The starting design is a 120-residue nanobody modelled against the strands and neighboring loops of its target, a grass (Poaceae) protein annotated as containing the first OB fold domain of replication protein A 70 kDa DNA-binding subunit B/D.

Target sequence: MTYKKIRQLTTFGQSWNIKVRVIRIWESINFATDELMSLDMILMDEQGDTIRATIWKNLIDSYKPKIIEGSIYALSNFKVQEDARYHPVKNIFKVVFVYNTNVQALDADLVNFKKYYFEFASRDTLLERKNIDKQC

Starting nanobody: QVQLQESGGGLVQPGGSLRLSCTASESISSLLLTGWYRQISGKERELVARIFSSFDKIDYSDSVKGRFTITRDNTKNTVYLQMNSLKRGDTAVYYCNALFEKSNQFQLIWGQGTQVTVSS

Computed backbone of the complex, before any changes:
Amino acid sequence: MTYKKIRQLTTFGQSWNIKVRVIRIWESINFATDELMSLDMILMDEQGDTIRATIWKNLIDSYKPKIIEGSIYALSNFKVQEDARYHPVKNIFKVVFVYNTNVQALDADLVNFKKYYFEFASRDTLLERKNIDKQC
Amino acid sequence: QVQLQESGGGLVQPGGSLRLSCTASESISSLLLTGWYRQISGKERELVARIFSSFDKIDYSDSVKGRFTITRDNTKNTVYLQMNSLKRGDTAVYYCNALFEKSNQFQLIWGQGTQVTVSS
Repeated sequence: MTYKKIRQLTTFGQSWNIKVRVIRIWESINFATDELMSLDMILMDEQGDTIRATIWKNLIDSYKPKIIEGSIYALSNFKVQEDARYHPVKNIFKVVFVYNTNVQALDADLVNFKKYYFEFASRDTLLERKNIDKQC
Repeated sequence: QVQLQESGGGLVQPGGSLRLSCTASESISSLLLTGWYRQISGKERELVARIFSSFDKIDYSDSVKGRFTITRDNTKNTVYLQMNSLKRGDTAVYYCNALFEKSNQFQLIWGQGTQVTVSS
């Protein structure tokens, strides 16, 4: 029931439950092959702390329809890892989705726009992202 | 080197009003959000209000809804917090923050804080 704060996340826990707004979402593409590799986002909690979250390629189809940029979610059953290469935010940790990560919408206005907004935002985000992850 | 400077804090009686200002030292391109947080002595920092530039949303904490209003003046690089009907429980240090994208990174910056004291 009680939410943990982003600042409390560590690599050794598994019973995480966080309340976050998705501030930005984008698709990360392999520069050399143009292959979609992950769906990434910046999450912010009510304390104002931020963390990157990553959904790897094999899970994108399961989670992409559930997540709308700008919306508030309860997230649980995810892994916390150190982000050694790319740090889009100050936090050295990142959230990594796994096959049973739970995503519960908390925003009252989400349900009717979820699919439509996500399809539009993903297409626009891909076209307008300056290939942040192509630097790898 | 964007820096944020808060102003407008002070001493006020219960029921009174104050307007806080937070000014960025330069124009912020690719701004995603600005907001106000507060830290009541002995407690954790908590959200007061924040405004998102990329989607038409404003968050208010339940404790300030209807009494506080956040607004932004892009021409002055300034975000305001209008605080009406102040209560003793609103006594805190108020901090502004901003999240923006620069050089392929998202940067979160905080001001130094301004004290608001509500007492009779």

Numbering runs sequentially along each chain. The binder's CDR1 loop lies on target Ile23, Arg24 and Met44, CDR2 covers target Arg21, and CDR3 reaches target Trp26 and Pro88. The framework meets the target around Glu46 to Asp49. All structures and binding outcomes here are computed, not measured. Each round mutates the parent, the best design so far.

## Round 1

Leu32 to Gln, Phe55 to Arg and Phe106 to Trp are predicted to leave the binder holding the target far less tightly. In the parent, Leu32 rests on target Arg24, Phe55 on target Arg21 and Gly70, and Phe106 among target Arg24, Trp26, Ile42 and Pro88. The variant has no reliable pose, and no single mutation can be blamed.

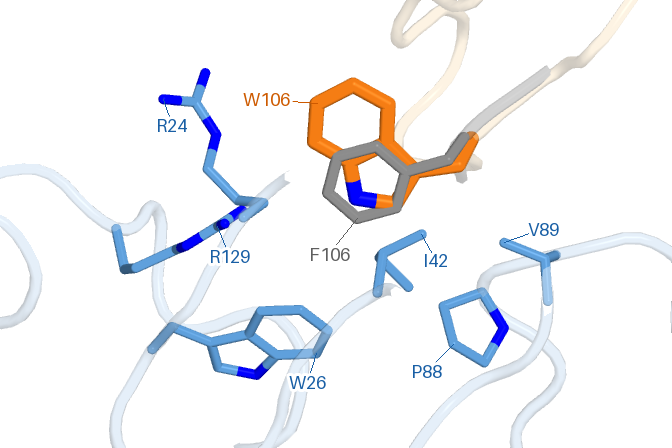
Phe106 to Trp on the parent's pose, with the old side chain gray, the new one orange, and target residues including Trp26 and Pro88 blue. The close-ups each come from a single predicted structure, whose polar contacts are dashed; the description keeps to bonds found in a majority of the models.

## Round 2

With Leu33 to Phe and Asp59 to Met included, the binder is expected to fall far short of the parent. Leu33 sits against target Ile23 and Met44, while Asp59 forms a salt bridge with target Arg21. Crowding or the lost charge could be responsible, but the variant's placement is uncertain.

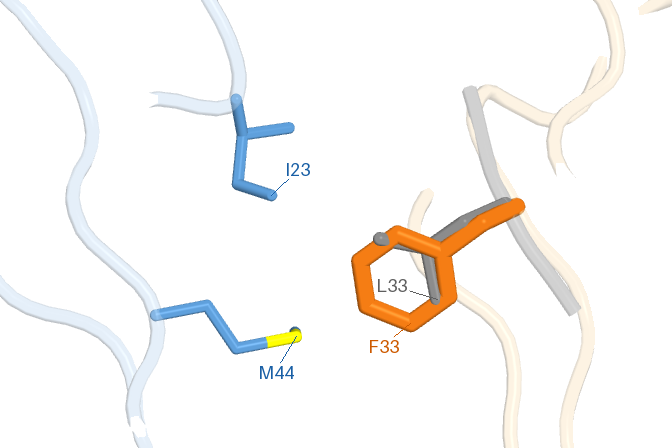
Leu33 to Phe, overlaid on the parent's pose beside target Ile23 and Met44.

## Round 3

When Phe52 to Asn and Phe55 to Leu are introduced, predicted binding is greatly weakened. These CDR2 rings together cover target Arg21, Ile23 and Gly70. Smaller side chains may leave that surface exposed, although no dependable pose confirms it.

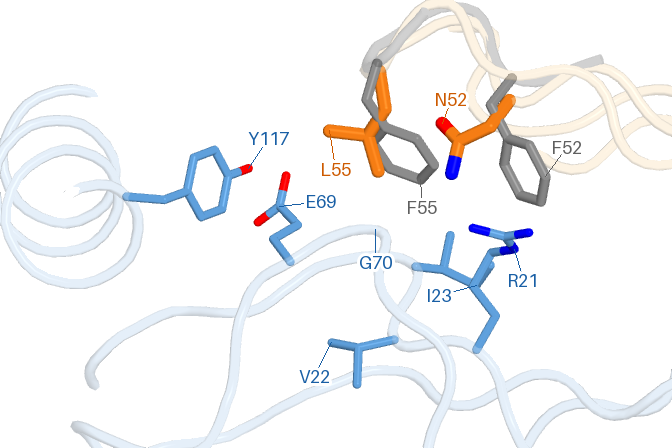
Phe52 to Asn and Phe55 to Leu on the parent's pose, near target Arg21, Ile23 and Gly70.

## Round 4

Asn104 to Tyr is predicted to leave the binder holding on about as tightly. The CDR3 tyrosine keeps the contact with target Ile132 and adds target Gln135, apparently to little benefit. The starting design remains the parent.

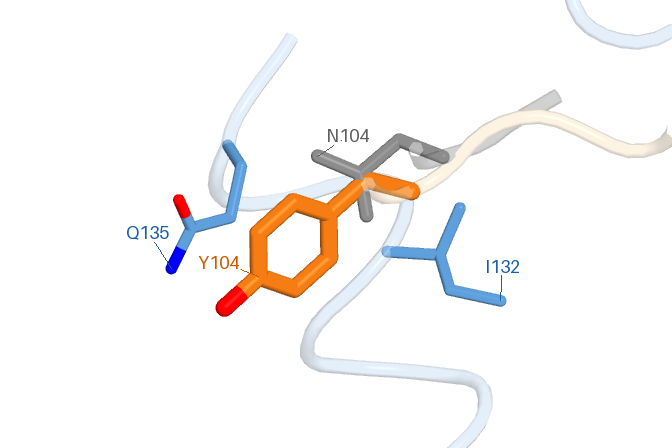
Asn104 to Tyr beside target Ile132 and Gln135.

## Round 5

As long as it carries Leu32 to Tyr and Glu101 to Gln, the binder is expected to underperform the parent badly. Tyrosine adds bulk where leucine meets target Arg24, and glutamine lacks the charge that pairs Glu101 with target Arg129. Either could matter, and the new contacts are unresolved.

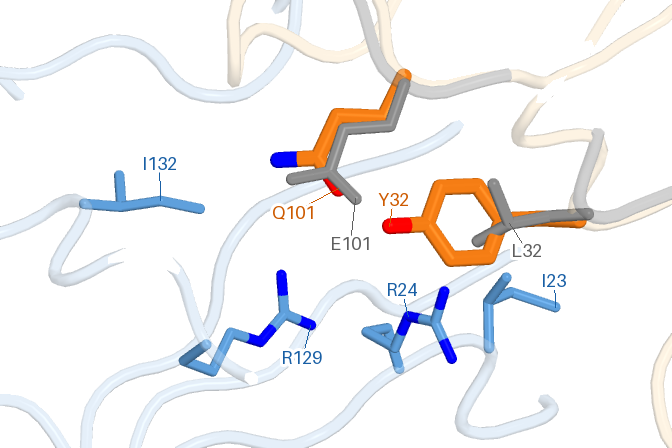
Leu32 to Tyr and Glu101 to Gln on the parent's pose, near target Arg24 and Arg129.

## Round 6

When Phe55 to Tyr and Phe106 to Leu enter the parent, computed binding drops sharply. No trustworthy pose emerges. Leucine may underfill the site by target Trp26 and Ile42, or the added hydroxyl may fit poorly near target Gly70.

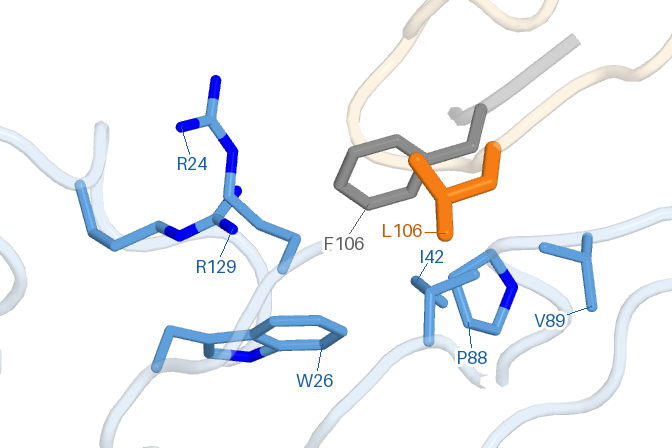
Phe106 to Leu on the parent's pose, among target Trp26, Ile42 and Pro88.

## Round 7

Leu32 to Val, Leu33 to Gly and Phe106 to His leave predicted binding far weaker. The variant cannot be placed reliably. All three reduce hydrophobic surface, plausibly loosening the packing around target Arg24, Met44 and Trp26.

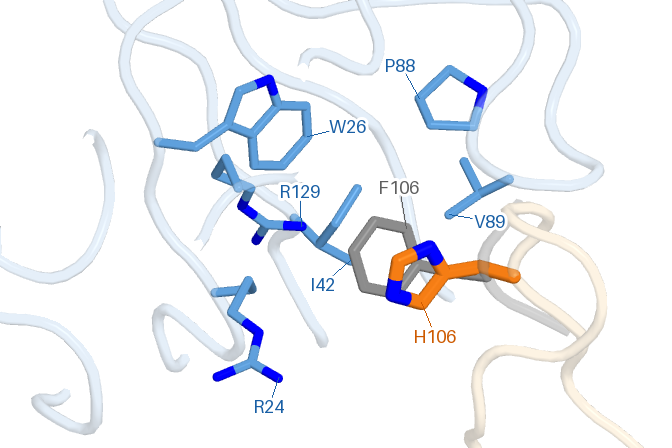
Phe106 to His on the parent's pose, among target Arg24, Trp26 and Pro88.

## Round 8

With Phe55 to Gln alone, the binder is expected to underperform the parent. A flexible polar amide replaces the ring lying on target Arg21 and Gly70. The resulting pose is uncertain, but this isolated change suggests that the ring's packing matters.

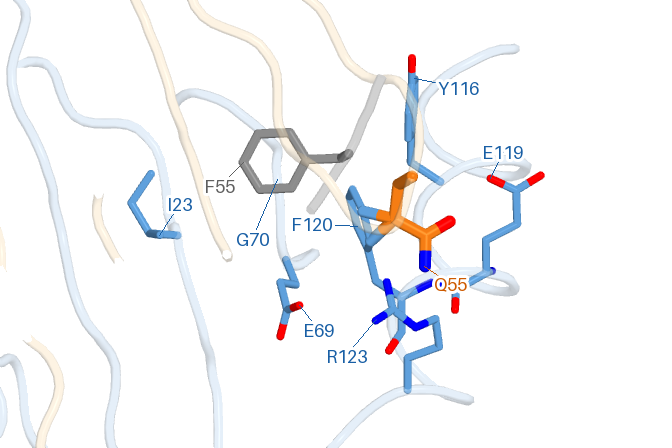
Phe55 to Gln with target Ile23, Glu69 and Gly70.

## Round 9

When Leu32 to Ile and Lys57 to Gln are introduced, modelled binding is weakened. Lys57 only grazes target Arg21, Gly70, Asp107 and Asp109, whereas Leu32 presses against target Arg24. Isoleucine's different branching may fit less well, but without a credible pose the cause stays open.

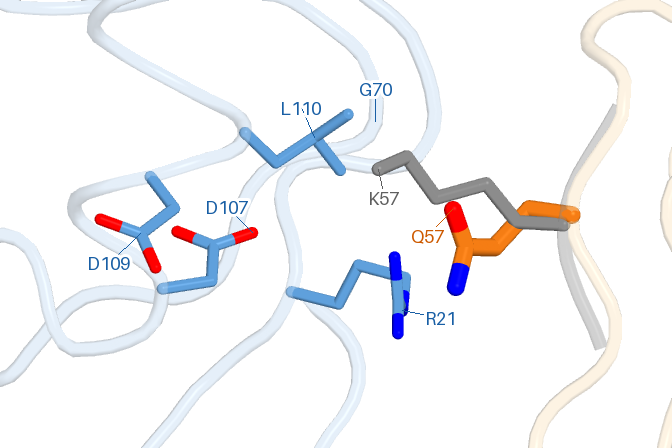
Lys57 to Gln with target Arg21, Asp107 and Asp109.

## Round 10

Lys57 to Ala is predicted to leave the binder gripping the target more tightly. Alanine trades lysine's glancing contacts for a light touch on target Phe113, which hardly explains the gain. Removing a long, positive side chain near target Arg21 may help CDR2 settle. This variant becomes the parent.

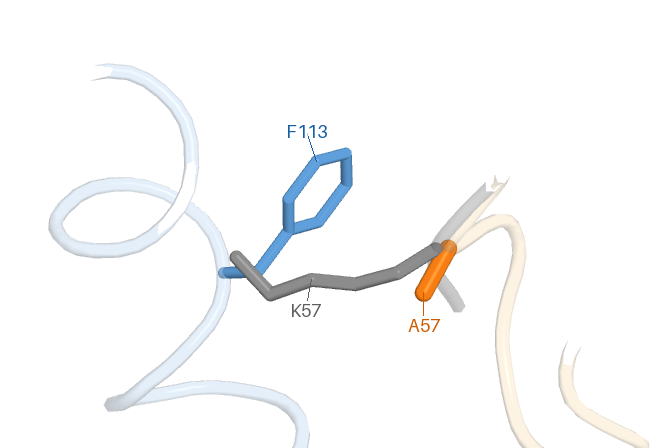
Lys57 to Ala near target Phe113, with the old binder laid onto the new pose.

## Round 11

Carrying Phe55 to Trp, Asn104 to Tyr and Gln105 to Val, the binder is expected to trail the new parent. There, Phe55 lies against target Phe113 and Tyr117. Tryptophan instead meets target Ile23, Glu69 and Gly70, hydrogen bonding to Glu69. Tyr104 finds no stable partner, and Val105 gives up packing on target Tyr86 to brush His87 and Pro88. The CDR3 losses may outweigh any gain.

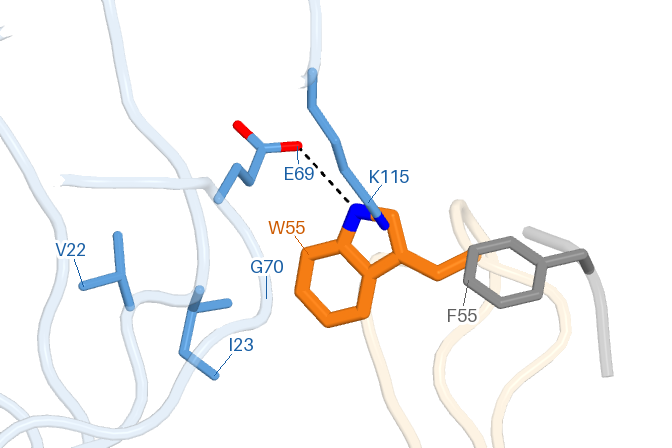
Phe55 to Trp near target Ile23 and Glu69, with the old binder laid onto the new pose.

## Round 12

When Phe55 to Ile, Glu101 to Trp and Gln105 to Lys are introduced, predicted binding falls steeply. They remove the ring on target Phe113, the salt bridge Glu101 now makes with target Arg24, and the glutamine against target Tyr86. What replaces these contacts is unclear.

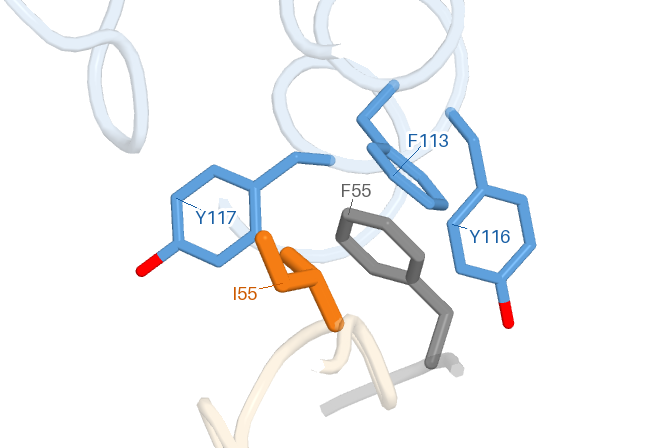
Phe55 to Ile on the parent's pose, beside target Phe113 and Tyr117.

## Round 13

Arg50 to Gly, Ala57 to Gln and Asp59 to Asn leave the binder with lower computed affinity. Gly50 removes a like charge near target Arg21 but makes no lasting contact, and Gln57 only skims the target. Asn59 reduces the salt bridge with target Arg21 to a hydrogen bond, a plausible cost.

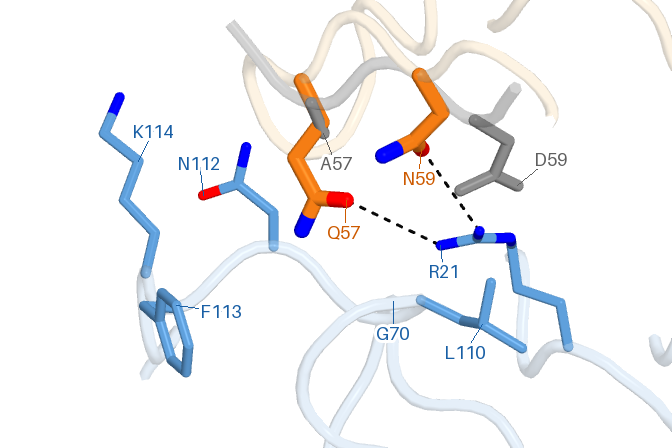
Ala57 to Gln and Asp59 to Asn with target Arg21, Gly70 and Lys114.

## Round 14

With Asp56 to Pro and Leu108 to His included, the binder is expected to lag far behind the parent. Asp56 scarcely reaches target Phe113, while Leu108 lies on target Met44. The more polar histidine may suit methionine poorly, though the variant's pose is too uncertain to tell.

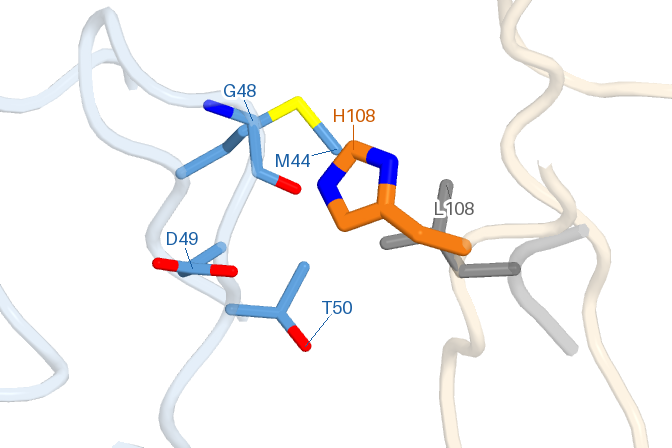
Leu108 to His on the parent's pose, near target Met44 and Gly48.

## Round 15

When Phe52 to Tyr, Ser54 to Arg and Asp56 to Pro are introduced, predicted binding is improved. Tyr52 retains the packing on target Arg21 and Ile23 and adds a hydrogen bond to Arg21. Where serine had no steady partner, Arg54 forms a salt bridge with target Glu69 and lies along target Arg24 despite their like charges. Pro56 sets its nonpolar ring against target Phe113.

The pose also shifts: binder Arg50 and Phe55 gain packing on target Met44 and Ile23, respectively, while framework packing on target Lys5 and Gln47 is lost. The three mutations cannot be credited separately, and all are carried forward.

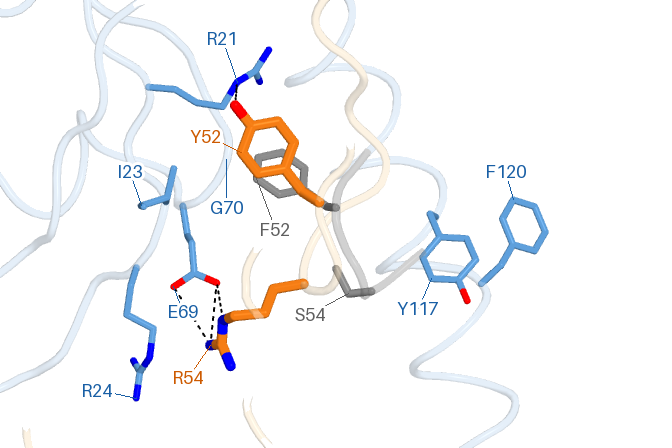
Phe52 to Tyr and Ser54 to Arg with target Arg21, Arg24 and Glu69.

## Round 16

Asn104 to Tyr and Leu108 to Gln are predicted to leave the binder holding on more tightly. Asn104 merely brushes target Tyr86 and Pro88, whereas Tyr104 rests on target Trp26 and makes a backbone hydrogen bond to target Tyr86. Leu108 has no steady contact in this parent, but glutamine's amide hydrogen bonds to the backbone of target Gly48. Both are kept. Since Tyr104 was neutral in round 4, the gain may depend on Gln108 or the altered pose.

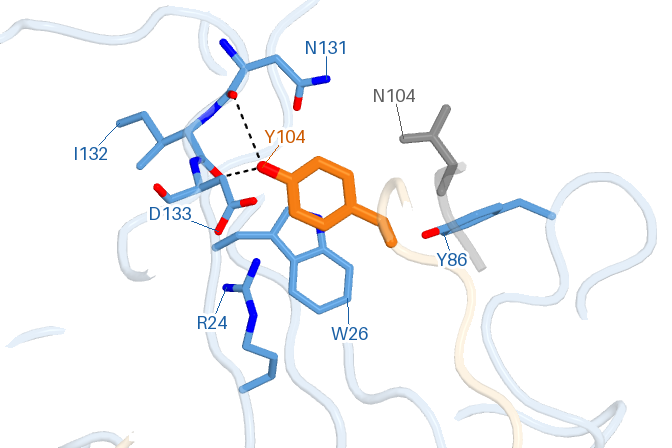
Asn104 to Tyr with target Trp26 and Tyr86.

## Round 17

As long as Arg54 to Tyr, Phe55 to Leu and Pro56 to Arg are included, the binder is expected to do far worse than the parent. Tyr54 hydrogen bonds to target Glu69 and the Ile23 backbone, but the salt bridge is gone. Leu55 keeps target Gly70 while losing Arg21, Ile23 and Glu69, and Arg56 leaves target Phe113. The pose shifts, parting binder Tyr104 from target Trp26, so the cost may extend beyond CDR2.

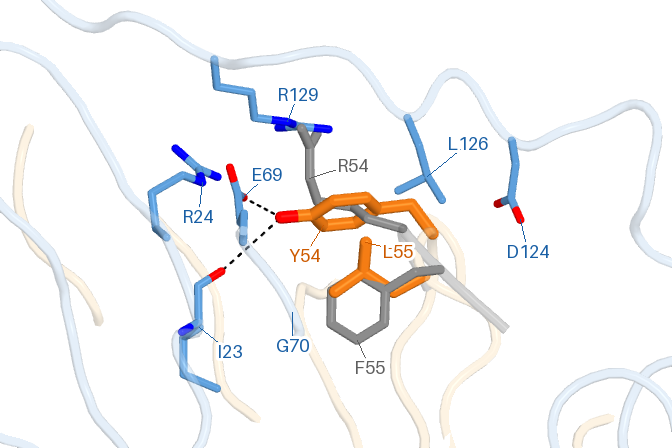
Arg54 to Tyr and Phe55 to Leu near target Ile23 and Glu69, with the old binder laid onto the new pose.

## Round 18

When Tyr52 to Trp and Arg54 to Lys are introduced, modelled binding is greatly weakened. Trp52 gains target Met44 but loses the hydrogen bond to target Arg21. Lys54 still pairs with target Glu69 but no longer lies against target Arg24. The binder shifts, taking Phe55 off target Ile23 and Tyr104 off target Trp26, which suggests that shape matters even when aromaticity and charge are preserved.

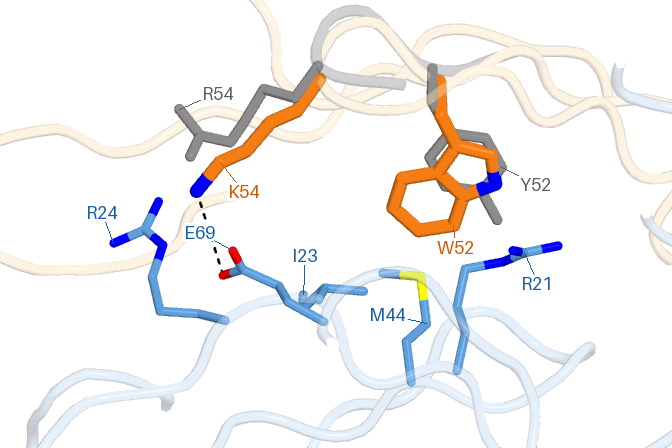
Tyr52 to Trp and Arg54 to Lys with target Arg21, Met44 and Glu69.

## What the predictions favor

The best design comes from round 16 and is predicted to bind far better than the start, with a confidently modelled interface. It carries Phe52 to Tyr, Ser54 to Arg, Asp56 to Pro, Lys57 to Ala, Asn104 to Tyr and Leu108 to Gln.

Final nanobody: QVQLQESGGGLVQPGGSLRLSCTASESISSLLLTGWYRQISGKERELVARIYSRFPAIDYSDSVKGRFTITRDNTKNTVYLQMNSLKRGDTAVYYCNALFEKSYQFQQIWGQGTQVTVSS

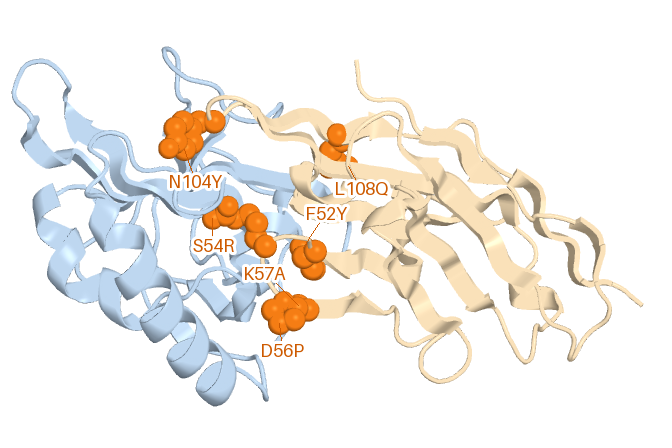
The final complex, with the target pale blue, the binder pale orange and the mutated side chains as orange spheres.

The predictions favor an aromatic CDR2, with Tyr52 and Phe55 covering target Arg21 and Ile23, Arg54 reaching target Glu69, Pro56 on target Phe113, and a small residue at 57. Acidic Asp59 and Glu101 complement target Arg21 and Arg24, and hydrophobic Leu33 meets target Met44. In CDR3, Phe106 nestles among target Trp26, Ile42 and Pro88, Tyr104 adds a ring against Trp26, and Gln108 offers an amide to the target backbone.

The predictions discourage neutralizing those acids, replacing Phe55 or Phe106, altering the CDR1 leucines, or assuming that similar side chains are interchangeable. Only the preferences at binder positions 55 and 57 rest on single mutations; the others are inferred from contacts and combined changes.